The target is a lipoyl-binding domain-containing protein from Halobacteria, or possibly one domain of it. Its site is a surface of strands and loops, where a phenylalanine and other nonpolar residues lie beside acidic side chains.

Target sequence: MSDEIVAVESETVWPADSDDVEEAIVSSWFVREGTAVTEGDPIAEIQIEKVSLDVPAPATGEIHELLVDEQGEFERGDTLARISTDQ

The starting design is a helical minibinder of 81 residues: SRLVERFAERFERKAEELLARYAPAGPEAEEEAREEPFALLREHARFLQENPGLSEEDAEFLREKRRRYARRILDLLDRLR

Predicted starting complex, target first:
């Protein structure tokens, strides 16, 4: 068996109508390291300006690490978390 | 709206239920508490998808309740660790 790491990329959730916004905040995490997730599960809420968005899990697996603290700022393109996928 | 209030009450009720059940428990309870706390978060996402006509105020009210719930359950799970 081999583990693969899937990154949760902020670019993939960035709204199309927010092209000129480059920073956001993690409003809340809904998972912690070790949490099992299924593709599509909400794992965080982020806030970009005055808009709140859910971040879905991009893959089924287990949360390997969270890279931005709750209430922490991040930039468009930053990785928010890593998910360990295995069989 | 009444649908939103009912869903919001689920967050509060579930948090109280989990705290009562697991707050006096030791580390072994963490395994038992792996799925139940997170299921309601998934149901909230589905609820929003199924109710696209919610006002922005109702949707934000429910999101605030979800954020409070999430903090409470993650704090609980961290104590069980």
């Amino acid at each position: 068996m081999s583990d693969e790491i899937v990154a949760v990329e902020s670019e993939t959730v960035w709204p199309a109508d927010s092209d000129d916004v480059e920073e956001a905040i993690v409003s809340s995490w809904f998972v912690r390291e070790g949490t099992a997730v299924t593709e599509g599960d909400p794992i965080a809420e982020i806030q970009i300006e005055k808009v709140s968005l859910d971040v879905p899990a991009p893959a089924t697996g287990e949360i390997h690490e969270l890279l931005v603290d709750e209430q922490g700022e991040f930039e468009r393109g930053d990785t928010l978390a890593r998910i360990s996928t295995d069989q | 709206s009444r649908l939103v209030e009912r869903f919001a009450e689920r967050f509060e009720r579930k948090a109280e239920e989990l705290l009562a059940r697991y707050a006096p428990a030791g580390p072994e309870a963490e395994e038992e508490a792996r799925e139940e706390p997170f299921a309601l978060l998934r149901e909230h996402a589905r609820f929003l998808q199924e109710n696209p006509g919610l006002s922005e105020e109702d949707a934000e009210f429910l999101r605030e309740k979800r954020r409070r719930y999430a903090r409470r359950i993650l704090d609980l799970l961290d104590r069980l660790r």

All structures and outcomes here are model predictions, untested by experiment.

Initially, the binder's second helix lies against target Phe30, Val31, Thr35, Asp41 and Pro42. Its third helix also covers Phe30 and points arginines toward target Glu45 and Asp54. Each variant makes a change to the best binder so far, called the template.

With Arg63→Gln, predicted binding is weaker. This third-helix arginine forms salt bridges with target Glu45 and Asp54 and rests against Ser52, whereas glutamine only grazes Glu45. The shorter, neutral side chain probably lacks the reach and charge that suit this acidic patch.

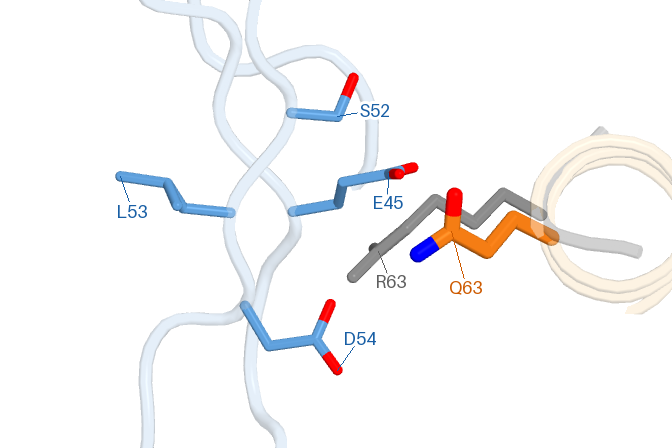
Binder Arg63→Gln, with the old side chain gray, the new one orange, and target Glu45, Ser52, Leu53 and Asp54 blue. The close-ups each come from a single predicted structure, whose polar contacts are dashed; the text goes by what most predictions agree on, which may be fewer bonds.

Leu3→Arg improves the modelled interface, and this variant becomes the template. Neither side chain at this first-helix position contacts the target consistently, and elsewhere binder Leu74 loses touch with target Val31. The contacts do not explain the gain.

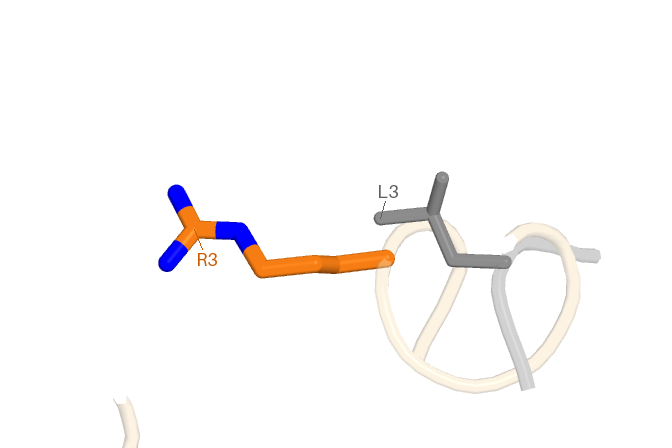
Leu3→Arg, with no target residue near enough to show.

Arg66→Leu is expected to reduce affinity greatly. Leucine preserves this third-helix position's contact with target Phe30 but cannot replace the salt bridges to Glu45 and Asp54. The binder shifts, and its Arg42 separates from target Asp41, suggesting that the charge at position 66 helps hold this template in place.

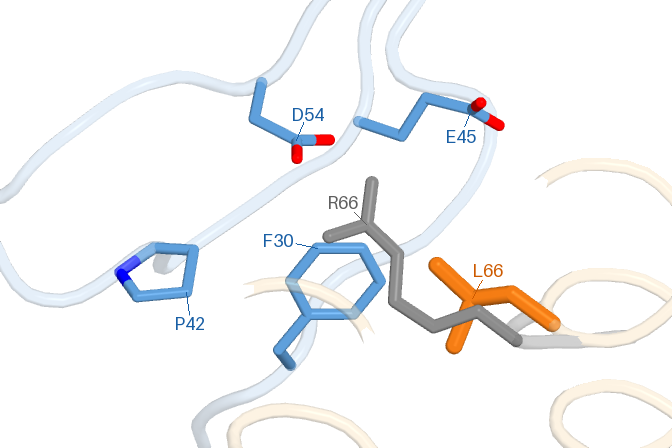
Arg66→Leu beside target Phe30, Pro42, Glu45 and Asp54.

The modelled interface deteriorates with Ala70→Val. Both residues sit against target Phe30 from the third helix. Nearby, binder Arg63 gains a hydrogen bond to the backbone of target Ser52, while binder Arg67 loses its packing against target Glu45. Branched valine may be too bulky for this close approach, and it also favors helices less than alanine does.

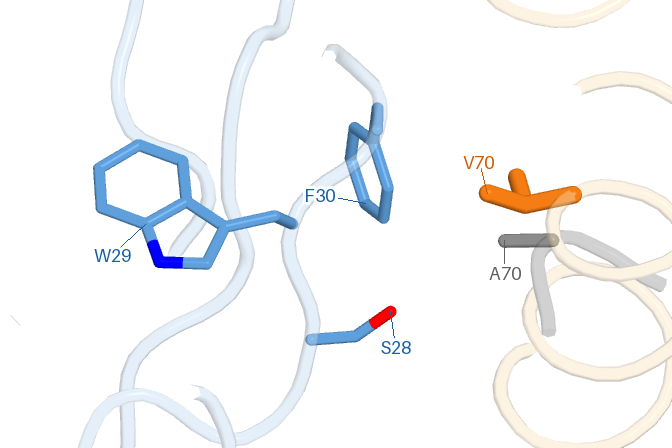
Ala70→Val with target Ser28, Trp29 and Phe30.

Phe38→Met leaves predicted binding essentially unchanged, so phenylalanine stays. In the current template, this second-helix ring touches target Val31 and Asp41; methionine touches Asp41 and Pro42 instead. A flexible nonpolar chain seems able to substitute by finding somewhat different partners.

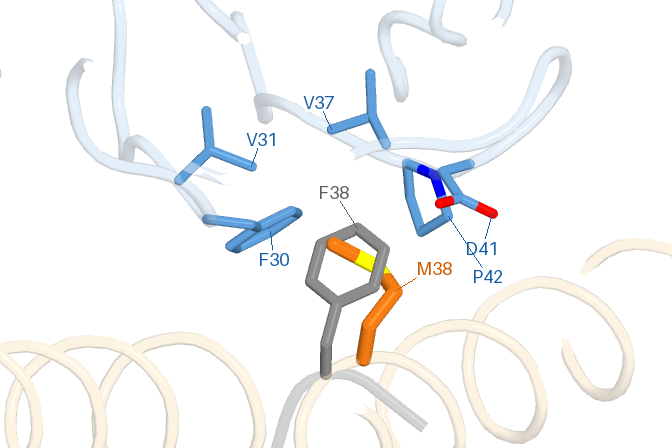
Phe38→Met among target Phe30, Val31, Val37, Asp41 and Pro42.

Glu9→Arg is predicted to be harmless but no help, and is not kept. Neither residue engages the target from this spot on the first helix. The binder nevertheless moves: its Phe38 reaches target Phe30 and Arg32, and its Arg42 trades the salt bridge with target Asp41 for a hydrogen bond to the Phe30 backbone. Gains and losses may roughly cancel.

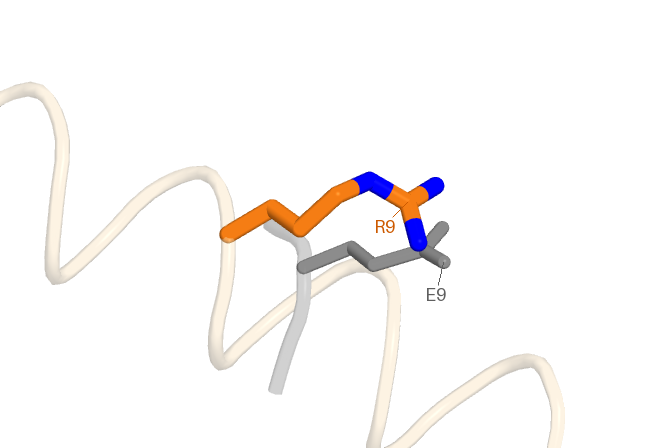
Glu9→Arg, with no target residue within drawing range.

Predicted binding is stronger with Arg34→Gly, which joins Arg3 in the template. This second-helix position has no lasting target contact before or after. Elsewhere, binder Arg42 now meets target Pro42, and binder Leu74 regains target Val31. Glycine may let the helices settle differently, but any such effect is indirect.

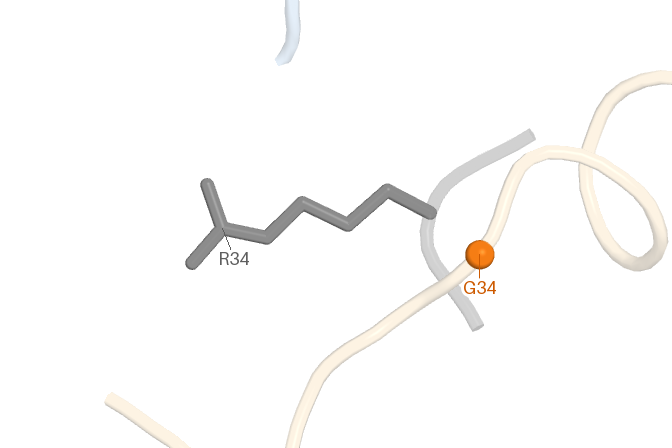
Arg34→Gly, too far from the target for any of its residues to appear.

Arg66→Ile is predicted to be very harmful. The template's arginine lies against target Phe30 and pairs with Glu45 and Asp54, but the variant cannot be placed reliably on the target, so its contacts are unknown. As with leucine, loss of the charge is a plausible cause.

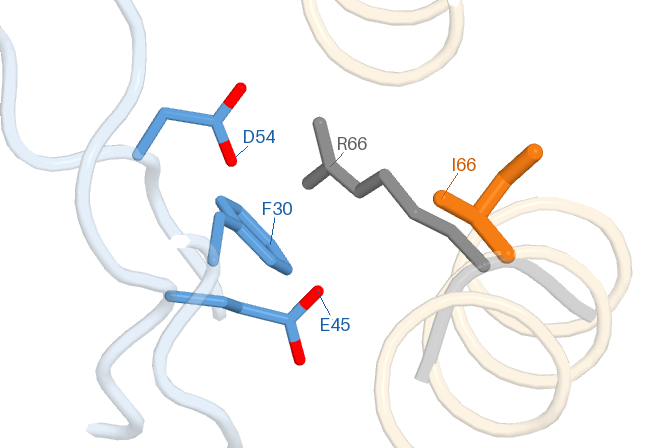
Arg66→Ile, overlaid on the template's pose, with target Phe30, Glu45 and Asp54.

With Arg66→Phe, predicted binding is much weaker. The ring still touches target Phe30, but the salt bridges are gone and the binder repositions, bringing its Glu30 to target Arg32 and its Glu35 to target Thr35. Neither aromatic bulk nor these new contacts appear to make up for arginine in this template.

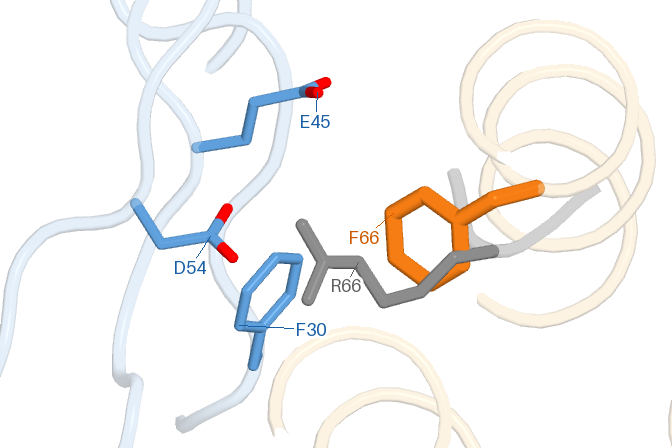
Arg66→Phe facing target Phe30, Glu45 and Asp54.

Leu77→Gln reduces predicted binding. Late in the third helix, leucine takes part in a backbone hydrogen bond with target Arg32, whereas glutamine holds no stable contact. Since the lost bond involves backbone, the side chain probably matters indirectly, perhaps by positioning this end of the helix.

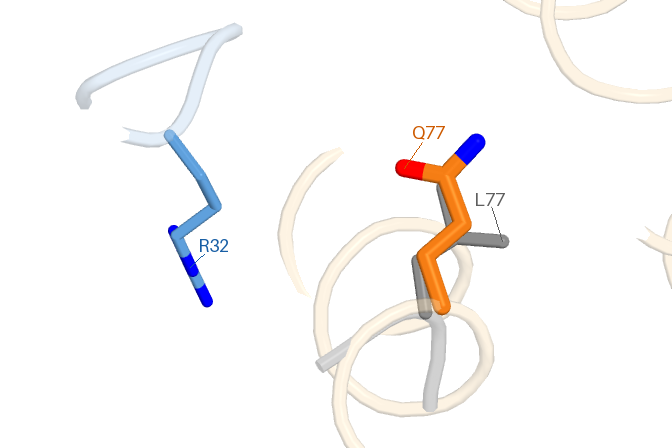
Leu77→Gln near target Arg32.

Arg42→Val makes the modelled interface deteriorate. From the second helix, arginine forms a salt bridge with target Asp41 and leans on Pro42; valine merely brushes Phe30 and Pro42. The binder shifts and loses some packing along both contacting helices, which suggests that a long, positive side chain helps secure this edge of the site.

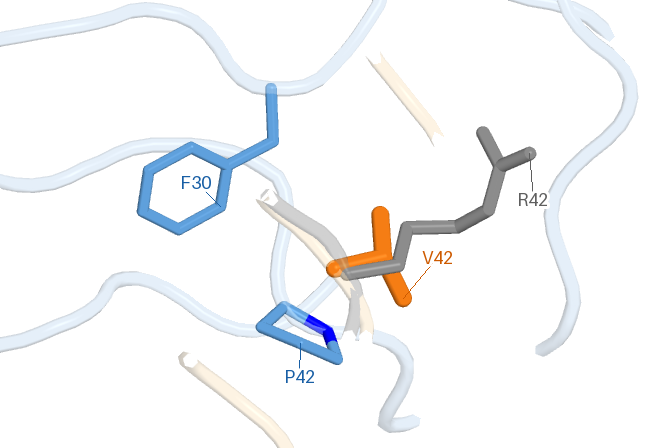
Arg42→Val, with the template overlaid on the new pose, beside target Phe30 and Pro42.

Predicted binding is about the same with Arg71→His, and the template stands. The third helix gives up a salt bridge to target Glu70, and binder Leu77 loses its backbone hydrogen bond with target Arg32. Apparently not every salt bridge matters equally, and losing that hydrogen bond is unlikely to explain the Leu77→Gln result alone.

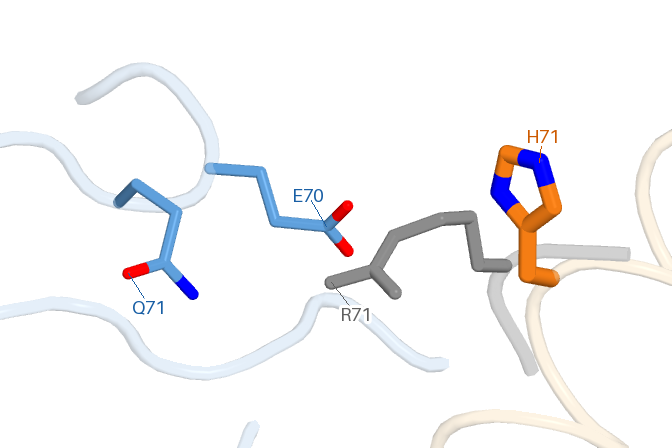
Arg71→His with target Glu70 and Gln71.

Arg2→Asp is expected to have little effect on affinity and is not adopted. Neither residue has a persistent target contact at the start of the first helix, which probably explains why reversing the charge is tolerated.

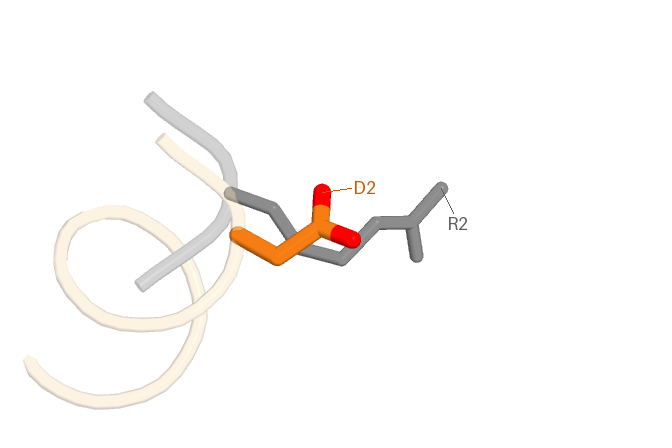
Arg2→Asp, with no target residue close enough to include.

Arg81→Gln leaves the modelled interface about as good as before, so arginine remains. The change removes the binder's terminal contact with target Arg32, along with a close approach of positive charges. The binder also shifts, pairing its Glu35 with target Arg32 but parting its Arg42 from target Asp41. Any relief of repulsion may be offset by lost contacts.

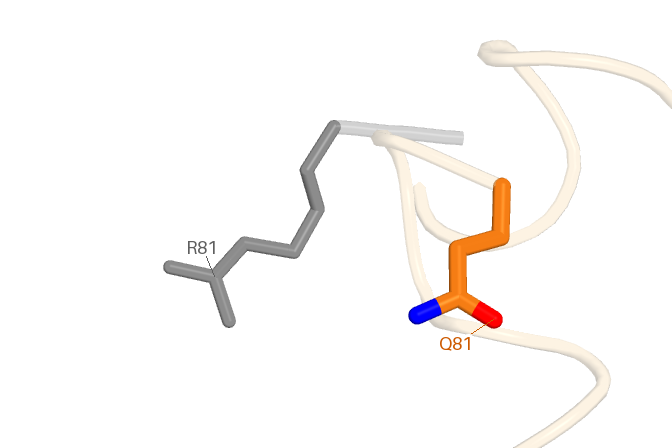
Arg81→Gln, with the template overlaid on the new pose and no target residue near enough to show.

Pro37→Tyr is expected to enhance affinity and enters the template. Proline makes no consistent contact from the second helix, whereas tyrosine lies against target Phe30 and hydrogen-bonds to its backbone. Neighboring binder Phe38 gains contact with target Val31, Val37 and Asp41, although some packing is lost elsewhere, including binder Ala45 against target Pro42. Tyrosine likely suits this spot because it combines an aromatic surface with a polar hydroxyl.

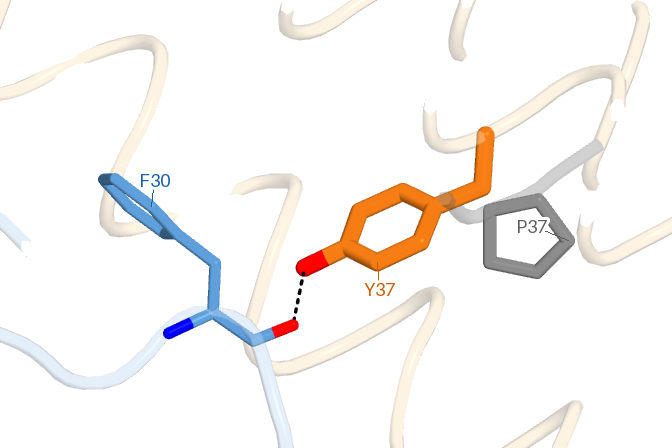
Pro37→Tyr next to target Phe30.

On this template, Arg66→Ile leaves predicted binding roughly unchanged and is not carried forward. Isoleucine touches target Phe30 without arginine's salt bridges. Binder Arg63 lets go of target Ser52 and Asp54, while binder His44 and Ala45 form hydrogen bonds with that aspartate. The same change is predicted to be very harmful when position 37 is proline, so Tyr37 may anchor the binder enough to make the charge dispensable. The cost of a change depends on its background.

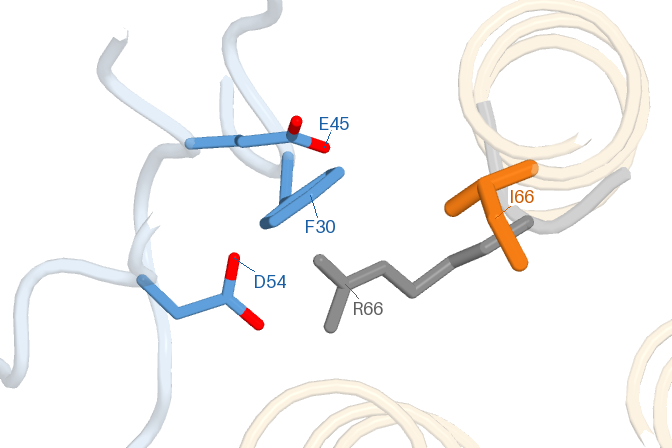
Arg66→Ile in the Tyr37 template, with target Phe30, Glu45 and Asp54.

The best design overall carries Leu3→Arg/Arg34→Gly/Pro37→Tyr. Its interface is modelled with confidence, and its predicted binding is far stronger than the starting design's.

Final sequence: SRRVERFAERFERKAEELLARYAPAGPEAEEEAGEEYFALLREHARFLQENPGLSEEDAEFLREKRRRYARRILDLLDRLR

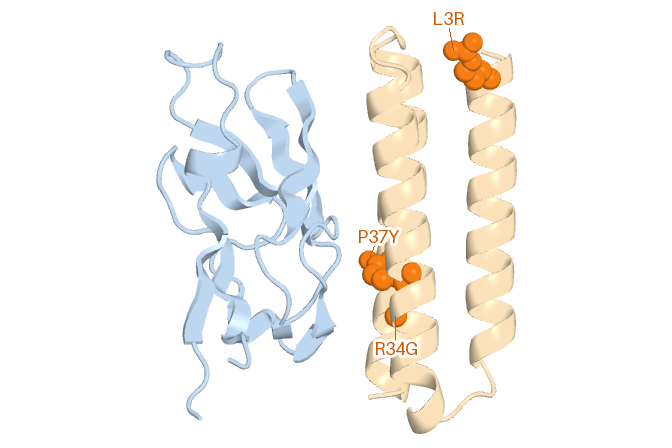
The final complex, with the target pale blue, the binder pale orange and side chains that differ from the start as orange spheres.

For this target, the predictions favor a binder that surrounds target Phe30 with nonpolar surface, here from Tyr37, Leu41, Ala70 and Leu74. Binder position 37 benefits from a ring that can also hydrogen-bond to the target backbone, position 70 prefers alanine to valine, and position 38 accepts phenylalanine or methionine. Arg3, Gly34 and Leu77 are also favored in the binder, for reasons the contacts leave unclear.

Around that center, the predictions favor long, positive side chains: binder Arg42 for target Asp41, and binder Arg63 and Arg66 for target Glu45 and Asp54. Binder Arg67 also pairs with target Glu45, and binder Asp75 and Asp78 with target Arg32, though no variant tests them. The changes to avoid are shorter, neutral residues at 42 or 63, branched bulk at 70, glutamine at 77, and nonpolar residues at 66 without the support of Tyr37.